A binder to this site on LolA, the outer membrane lipoprotein carrier protein of Gammaproteobacteria, must fit a largely hydrophobic surface while accommodating the polar and charged side chains scattered through it. Here a nanobody (VHH) was varied against that surface, one mutation per trial, and each variant was compared with the running best. All structures and binding outcomes came from a predictive model, and none was measured.

Target sequence: MNRYLLFFLLLLSSASYAELTFKQLDNVSEAPEQLSGHFTQEKYLSALDTSLISTGLFYYHQGQMLQWKTLKPIQNELVMTPSAIINKQGDQELLRLDTNSNPIAGILSEIFFSALAAEWNNLAMYFELSGEINGKNWYAKLLPTDRTMAQVISLVELKGDTLLRELIFHEKSGDRTTIRFDRLNQ

Starting nanobody sequence: QVQLVESGGGLVQAGGSLRLSCAASGFTFGIFLMAWFRRAPGKEREFVAAITTNDGTIFYTDSVKGRFTISRDHAKNTVSLQMNSLRPEDTAVYYCAALDFFRFPFLWKWYWGQGTRVTVSA

Residues were numbered sequentially along each chain, without an antibody numbering scheme.

Trial 1 changed Phe59 to Glu in the binder's CDR2, where the ring had rested on target Leu48 and Thr50. The variant ranked worse and was set aside. Glu59 lay against target Ile74 instead, and a carboxylate was probably a poor substitute for a ring covering a leucine.

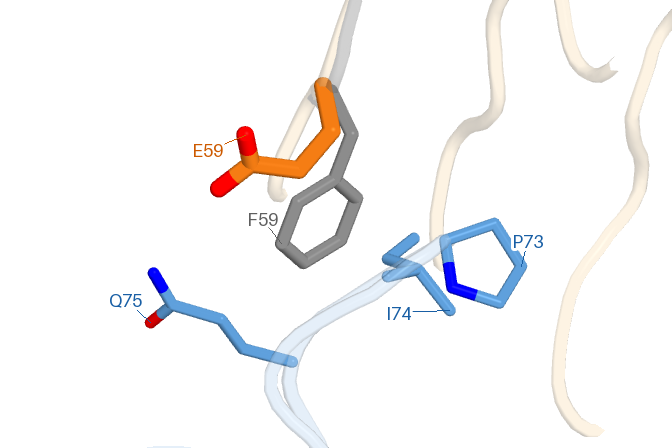
Phe59 to Glu near target Pro73, Ile74 and Gln75, with the old binder overlaid on the new pose (old side chain gray, new orange, target blue). In every panel, a dashed line is a polar contact in that particular model; some don't hold up in repeat predictions, and the text doesn't count them.

Trial 2 changed Ala50 to Val, also in CDR2, where the methyl group had only grazed target Leu48. Predicted affinity was far lower, and the starting design remained the running best. The variant could not be placed on the target with confidence, so its contacts were unknown. The branched side chain may have needed more room than the position offered.

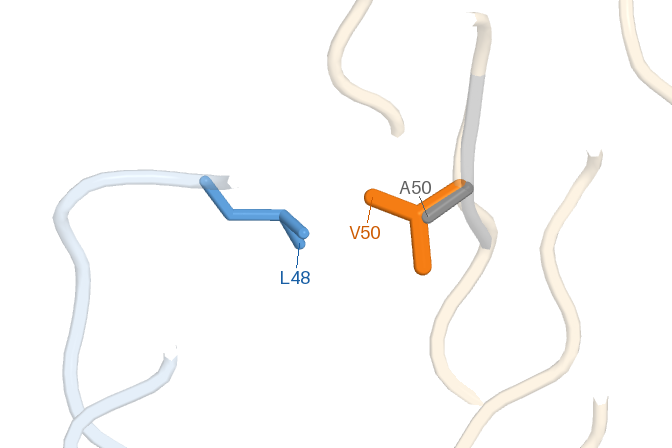
Ala50 to Val beside target Leu48, with the variant overlaid on the earlier design's pose.

In trial 3, the mutation was Phe29 to Leu in CDR1, replacing a ring that had contacted target Leu95. This design ranked better and became the running best. Leu29 met target Asn87, while binder Pro105 lost its contact with target Ile85. The smaller side chain may have fitted more easily, although the contacts did not clearly explain the gain.

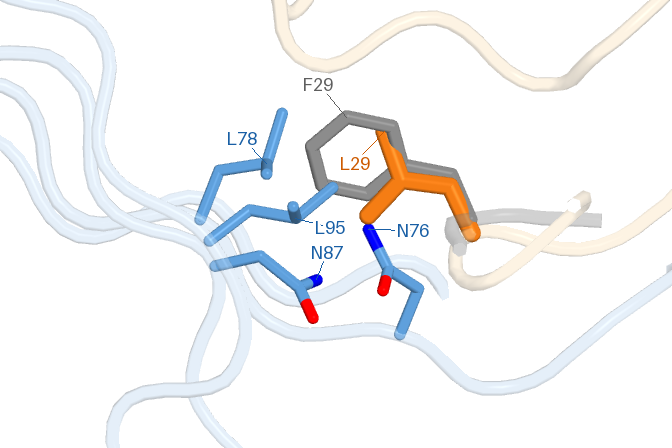
Phe29 to Leu with target Asn76, Leu78, Asn87 and Leu95.

Trial 4 changed Phe102 to Ser in CDR3, where the ring had made only marginal contact with target Leu78. The variant was superior by the score, and Ser102 was carried forward with Leu29. The new residue formed a backbone hydrogen bond with target Asn87. Binder Leu29 moved from that asparagine to target Leu94, binder Leu99 and Phe101 gained contacts with target Lys43 and Ile74, respectively, and binder Phe106 lost a backbone hydrogen bond to target Thr177. Removing an underused ring plausibly let the loop settle against the target strand.

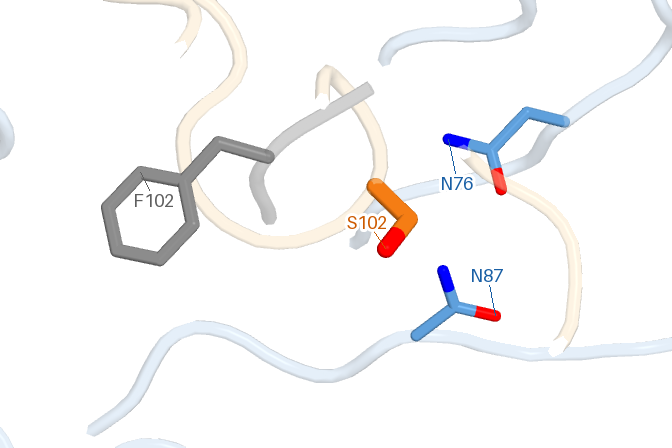
Phe102 to Ser with target Asn76 and Asn87.

Trial 5 changed Leu107 to Lys at a CDR3 position lodged among target Leu108, Ile153, Phe169 and Glu171. It ranked far worse and was dropped. The lysine still touched target Leu108 and formed a salt bridge with Glu171, but no longer packed against Ile153 or Phe169. The ion pair apparently could not repay the lost packing and the cost of drawing a charge out of water.

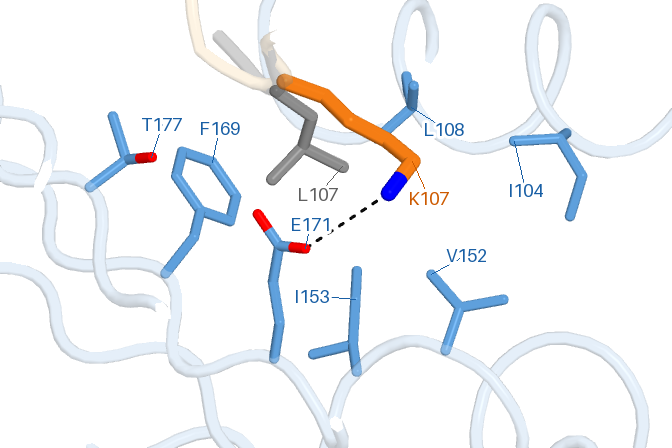
Leu107 to Lys among target Leu108, Ile153, Phe169 and Glu171.

In trial 6, Trp108 to Ser replaced a CDR3 indole that had spanned target Gln41, Lys43, Leu52 and Ser54. Predicted affinity was lower, so the tryptophan stayed. Ser108 hydrogen-bonded to target Glu171 and Asp175, while binder Leu33, Leu99 and Phe104 each lost packing. The new polar bonds seemed to be worth less than broad coverage of the target's strands.

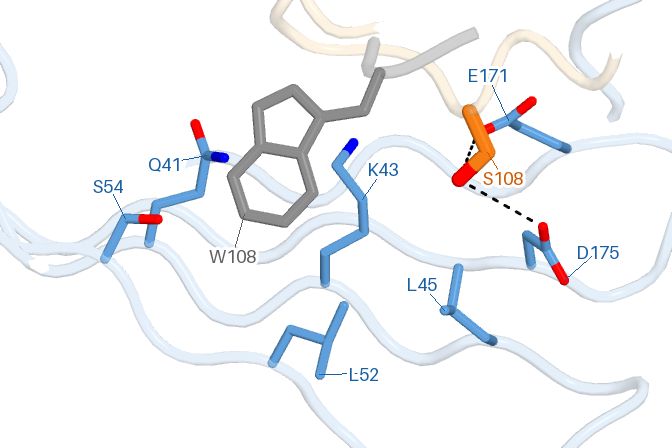
Trp108 to Ser with target Gln41, Lys43, Leu52, Ser54, Glu171 and Asp175.

Trial 7 changed Thr52 to Val in CDR2, where the threonine had brushed target Leu52. The ranking was about the same, and the running best was retained. Valine made equally light contact, suggesting that a hydroxyl or a methyl mattered little at this position.

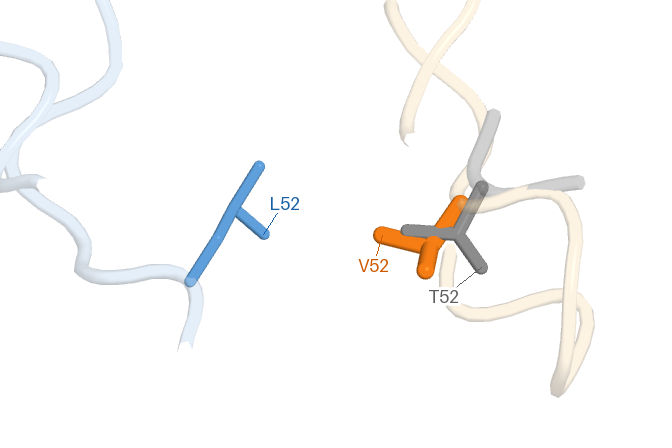
Binder Thr52 to Val beside target Leu52.

Trial 8 changed Leu99 to Phe in CDR3, where the leucine had lain against target Lys43 and Leu45. The result was inferior by the score and was not kept. The ring preserved those contacts and added target Leu52. Binder Trp110 reached target Leu48, but binder Phe59 left it, and binder Phe104 parted from target Ala105 and Leu108. Extra bulk here may have disturbed the fit elsewhere.

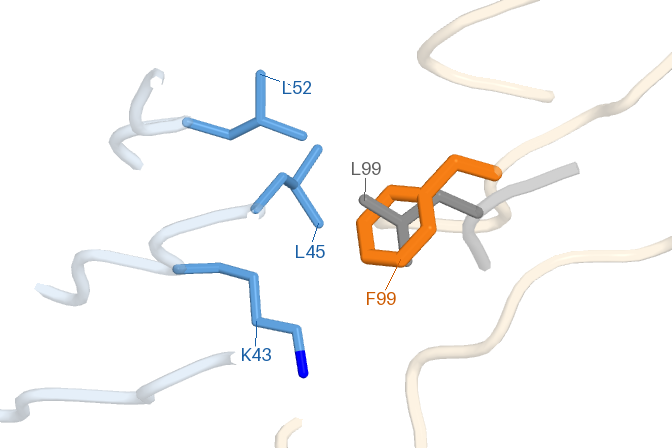
Leu99 to Phe with target Lys43, Leu45 and Leu52.

In trial 9, Leu107 to Arg altered the CDR3 leucine that contacted target Leu108, Ile153, Phe169 and Glu171. The variant ranked worse, and leucine was retained. Arginine packed only against target Leu108, and binder Pro105 lost a backbone hydrogen bond to target Gln41. As with lysine, a long cationic side chain appeared ill suited to this mostly nonpolar pocket, despite the nearby glutamate.

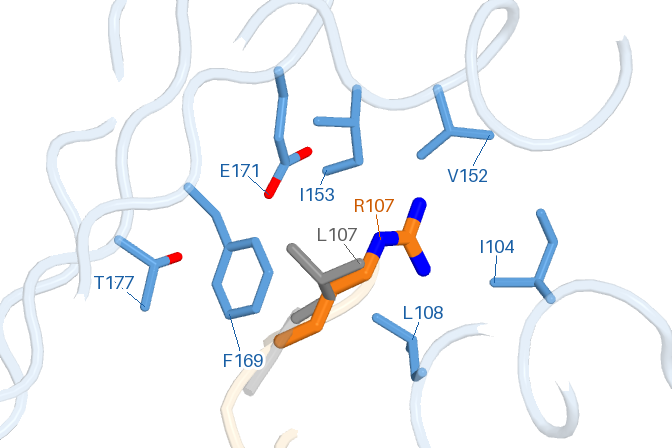
Leu107 to Arg among target Leu108, Ile153, Phe169 and Glu171.

Trial 10 changed Leu33 to Tyr in CDR1, where the leucine had rested on target Leu52. Predicted affinity was much lower, and the mutation was discarded. Tyrosine reached target Leu45 and Leu48 as well as Leu52, but binder Leu29, Asn54 and Phe59 lost target Leu94, Pro73 and Leu48, respectively. The larger ring probably won its contacts by displacing other parts of the binder.

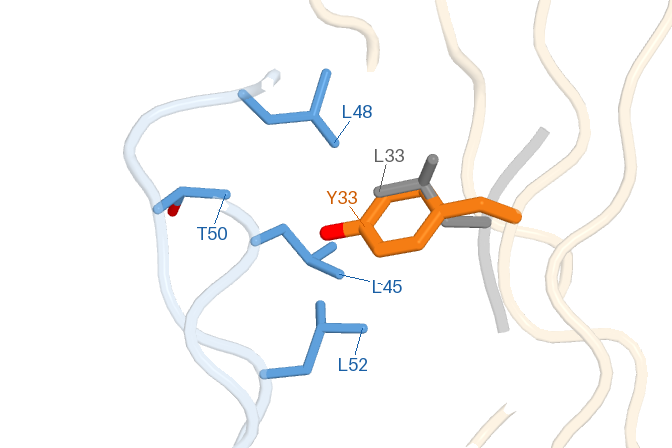
Leu33 to Tyr with target Leu45, Leu48, Thr50 and Leu52.

Trial 11 changed Ala50 to Phe at the CDR2 position that lightly touched target Leu48. By the score it was far inferior, leaving the running best in place. Phe50 packed against that leucine, while binder Phe59 lost both target Leu48 and Thr50. The added ring seemed to compete with a neighbor that already covered this patch.

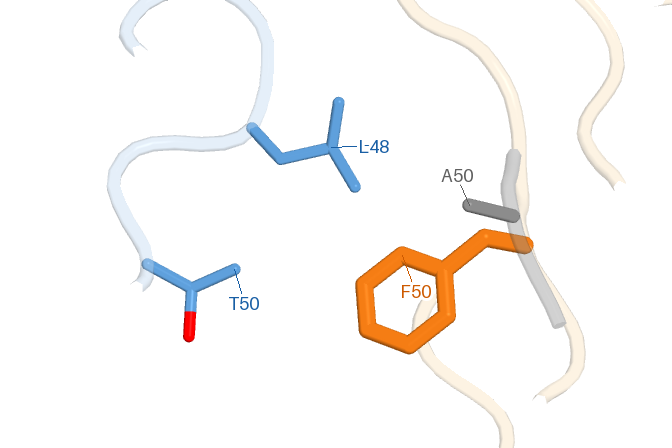
Ala50 to Phe with target Leu48 and Thr50.

In trial 12, Phe32 to Val replaced a CDR1 ring that had lain on target Leu52 and Pro73. Predicted affinity was higher, and Val32 joined Leu29 and Ser102 in the running best. The valine only skimmed target Leu52, Pro73 and Ile74, but binder Phe27 now engaged target Asn87, Leu94 and Leu95. Binder Leu29 loosened from target Leu94, and binder Leu99 from target Lys43. The benefit was probably indirect, with a smaller residue allowing CDR1 to present a different ring.

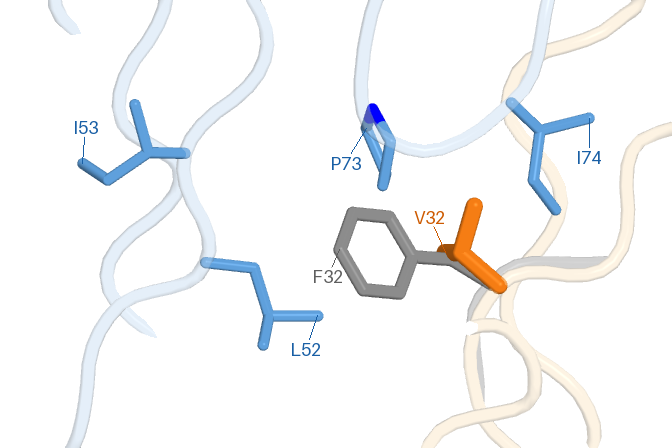
Phe32 to Val with target Leu52, Ile53, Pro73 and Ile74.

Trial 13 changed Leu29 to Met in CDR1, where the leucine now made only glancing contact with target Ile74 and Leu94. The designs were comparable by the score, so leucine stayed. Methionine packed against target Leu94, but that contact apparently added little, perhaps because binder Phe27 already covered the same residue.

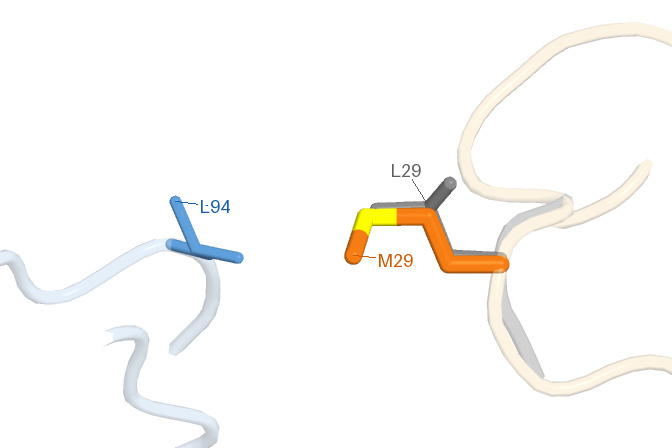
Leu29 to Met beside target Leu94.

Trial 14 changed Trp108 to Asp, at the CDR3 position covering target Gln41, Lys43, Leu52 and Ser54. This variant ranked worse and was set aside. Aspartate formed a salt bridge with target Lys43 but sat close to the like charge of Glu171. The binder shifted on the target, and its Phe27 lost target Asn87, Leu94 and Leu95. Repulsion may have contributed, although loss of the large indole surface would account for both this result and that of serine.

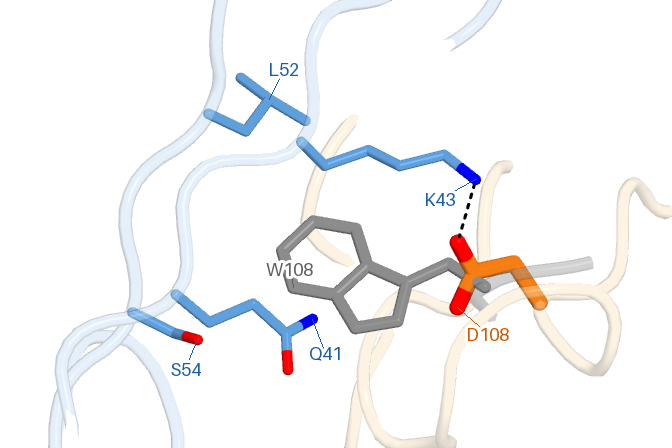
Trp108 to Asp with target Gln41, Lys43, Leu52 and Ser54.

In trial 15, the mutation was Arg103 to Lys in CDR3, where arginine had leaned on target Leu95. Predicted affinity was essentially unchanged, and arginine was kept. Lysine made the same contact, presumably through the hydrocarbon stem that both residues have.

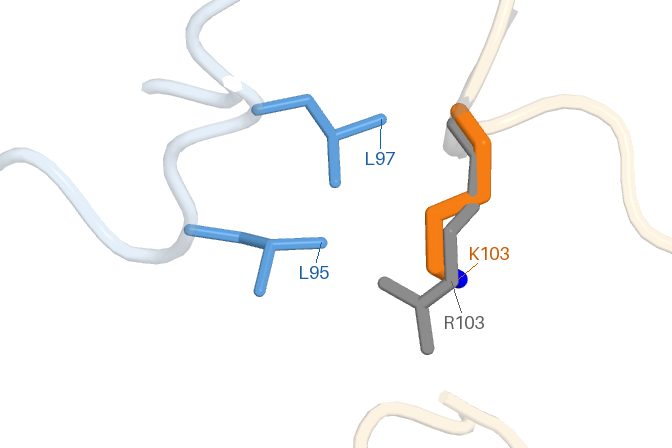
Arg103 to Lys with target Leu95 and Leu97.

Trial 16 changed Ala50 to Leu in CDR2, where alanine sat just within reach of target Leu48. The design ranked far worse and was not carried forward. Leu50 made fuller contact with that residue, but binder Leu33 lost target Leu52. Together with valine and phenylalanine, this suggested a tight space in which size mattered more than added hydrophobicity.

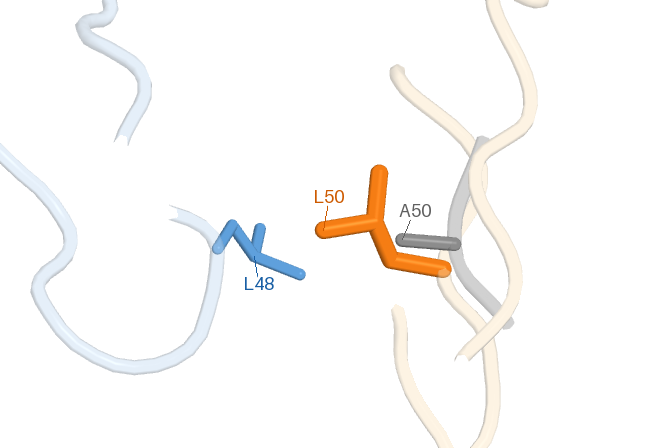
Ala50 to Leu beside target Leu48.

Trial 17 changed Phe59 to Tyr, adding a hydroxyl to the CDR2 ring on target Leu48 and Thr50. It ranked about level with the running best, which was retained. Tyrosine preserved both contacts. Set against the glutamate result, this implied that the ring was the useful feature and that the hydroxyl was tolerated.

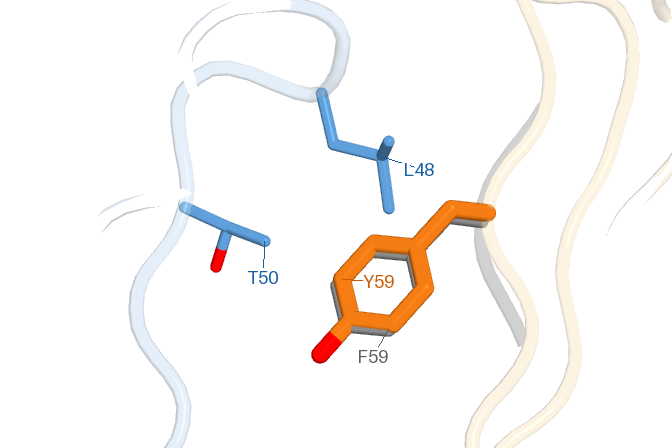
Phe59 to Tyr with target Leu48 and Thr50.

Trial 18 changed Arg103 to Ile at the CDR3 position touching target Leu95. Neither design was clearly superior by the score, and the mutation was not adopted. Isoleucine kept the contact, while binder Phe106 gained target Leu108 and binder Pro105 lost packing against target Trp68 and Leu78. A positive charge thus seemed unnecessary here, provided some hydrocarbon met the leucine.

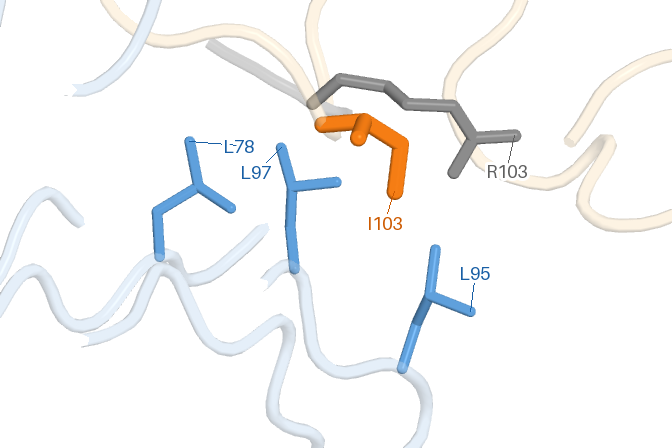
Arg103 to Ile with target Leu78, Leu95 and Leu97.

The best design overall was that of trial 12, combining Phe29 to Leu, Phe102 to Ser and Phe32 to Val. It ranked far better than the starting design, and its interface was predicted with confidence.

Final nanobody sequence: QVQLVESGGGLVQAGGSLRLSCAASGFTLGIVLMAWFRRAPGKEREFVAAITTNDGTIFYTDSVKGRFTISRDHAKNTVSLQMNSLRPEDTAVYYCAALDFSRFPFLWKWYWGQGTRVTVSA

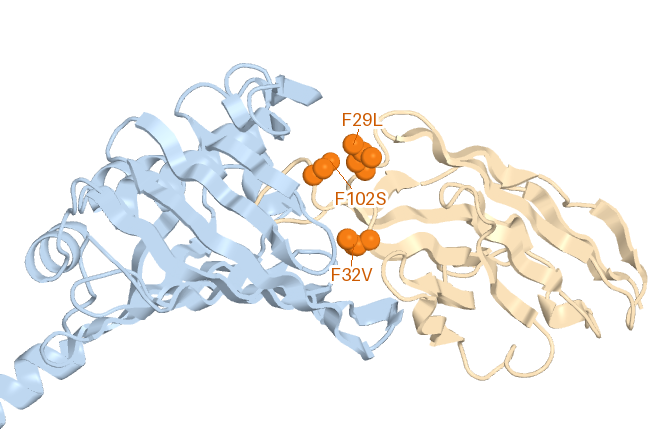
The whole final complex, with LolA pale blue, the nanobody pale orange and the side chains that differ from the start as orange spheres.

Overall, the predictions favored an interface carried by a hydrophobic CDR3. Binder Phe104, Pro105 and Phe106, which were never varied, covered a surface including target Trp68, Met80, Ile85 and Phe112. Binder position 107 did best with leucine against target Ile153 and Phe169, and position 108 with a broad tryptophan across target Gln41, Lys43 and Leu52. Outside CDR3, an aromatic ring at binder position 59 suited target Leu48 and Thr50, framework Phe37 and Phe47 met target Ala47, and binder Phe27 lay on target Leu94 and Leu95.

Around these anchors, the predictions favored modest size in the binder: alanine at 50, leucine at 33 and 99, valine at 32, serine at 102, and leucine or methionine at 29. Positions 52 and 103 tolerated the substitutions tried. The changes to avoid, by these predictions, were added bulk at 33, 50 or 99 and the exchange of packed side chains at 59, 107 or 108 for charged or small polar ones, even where a salt bridge or hydrogen bond formed in return.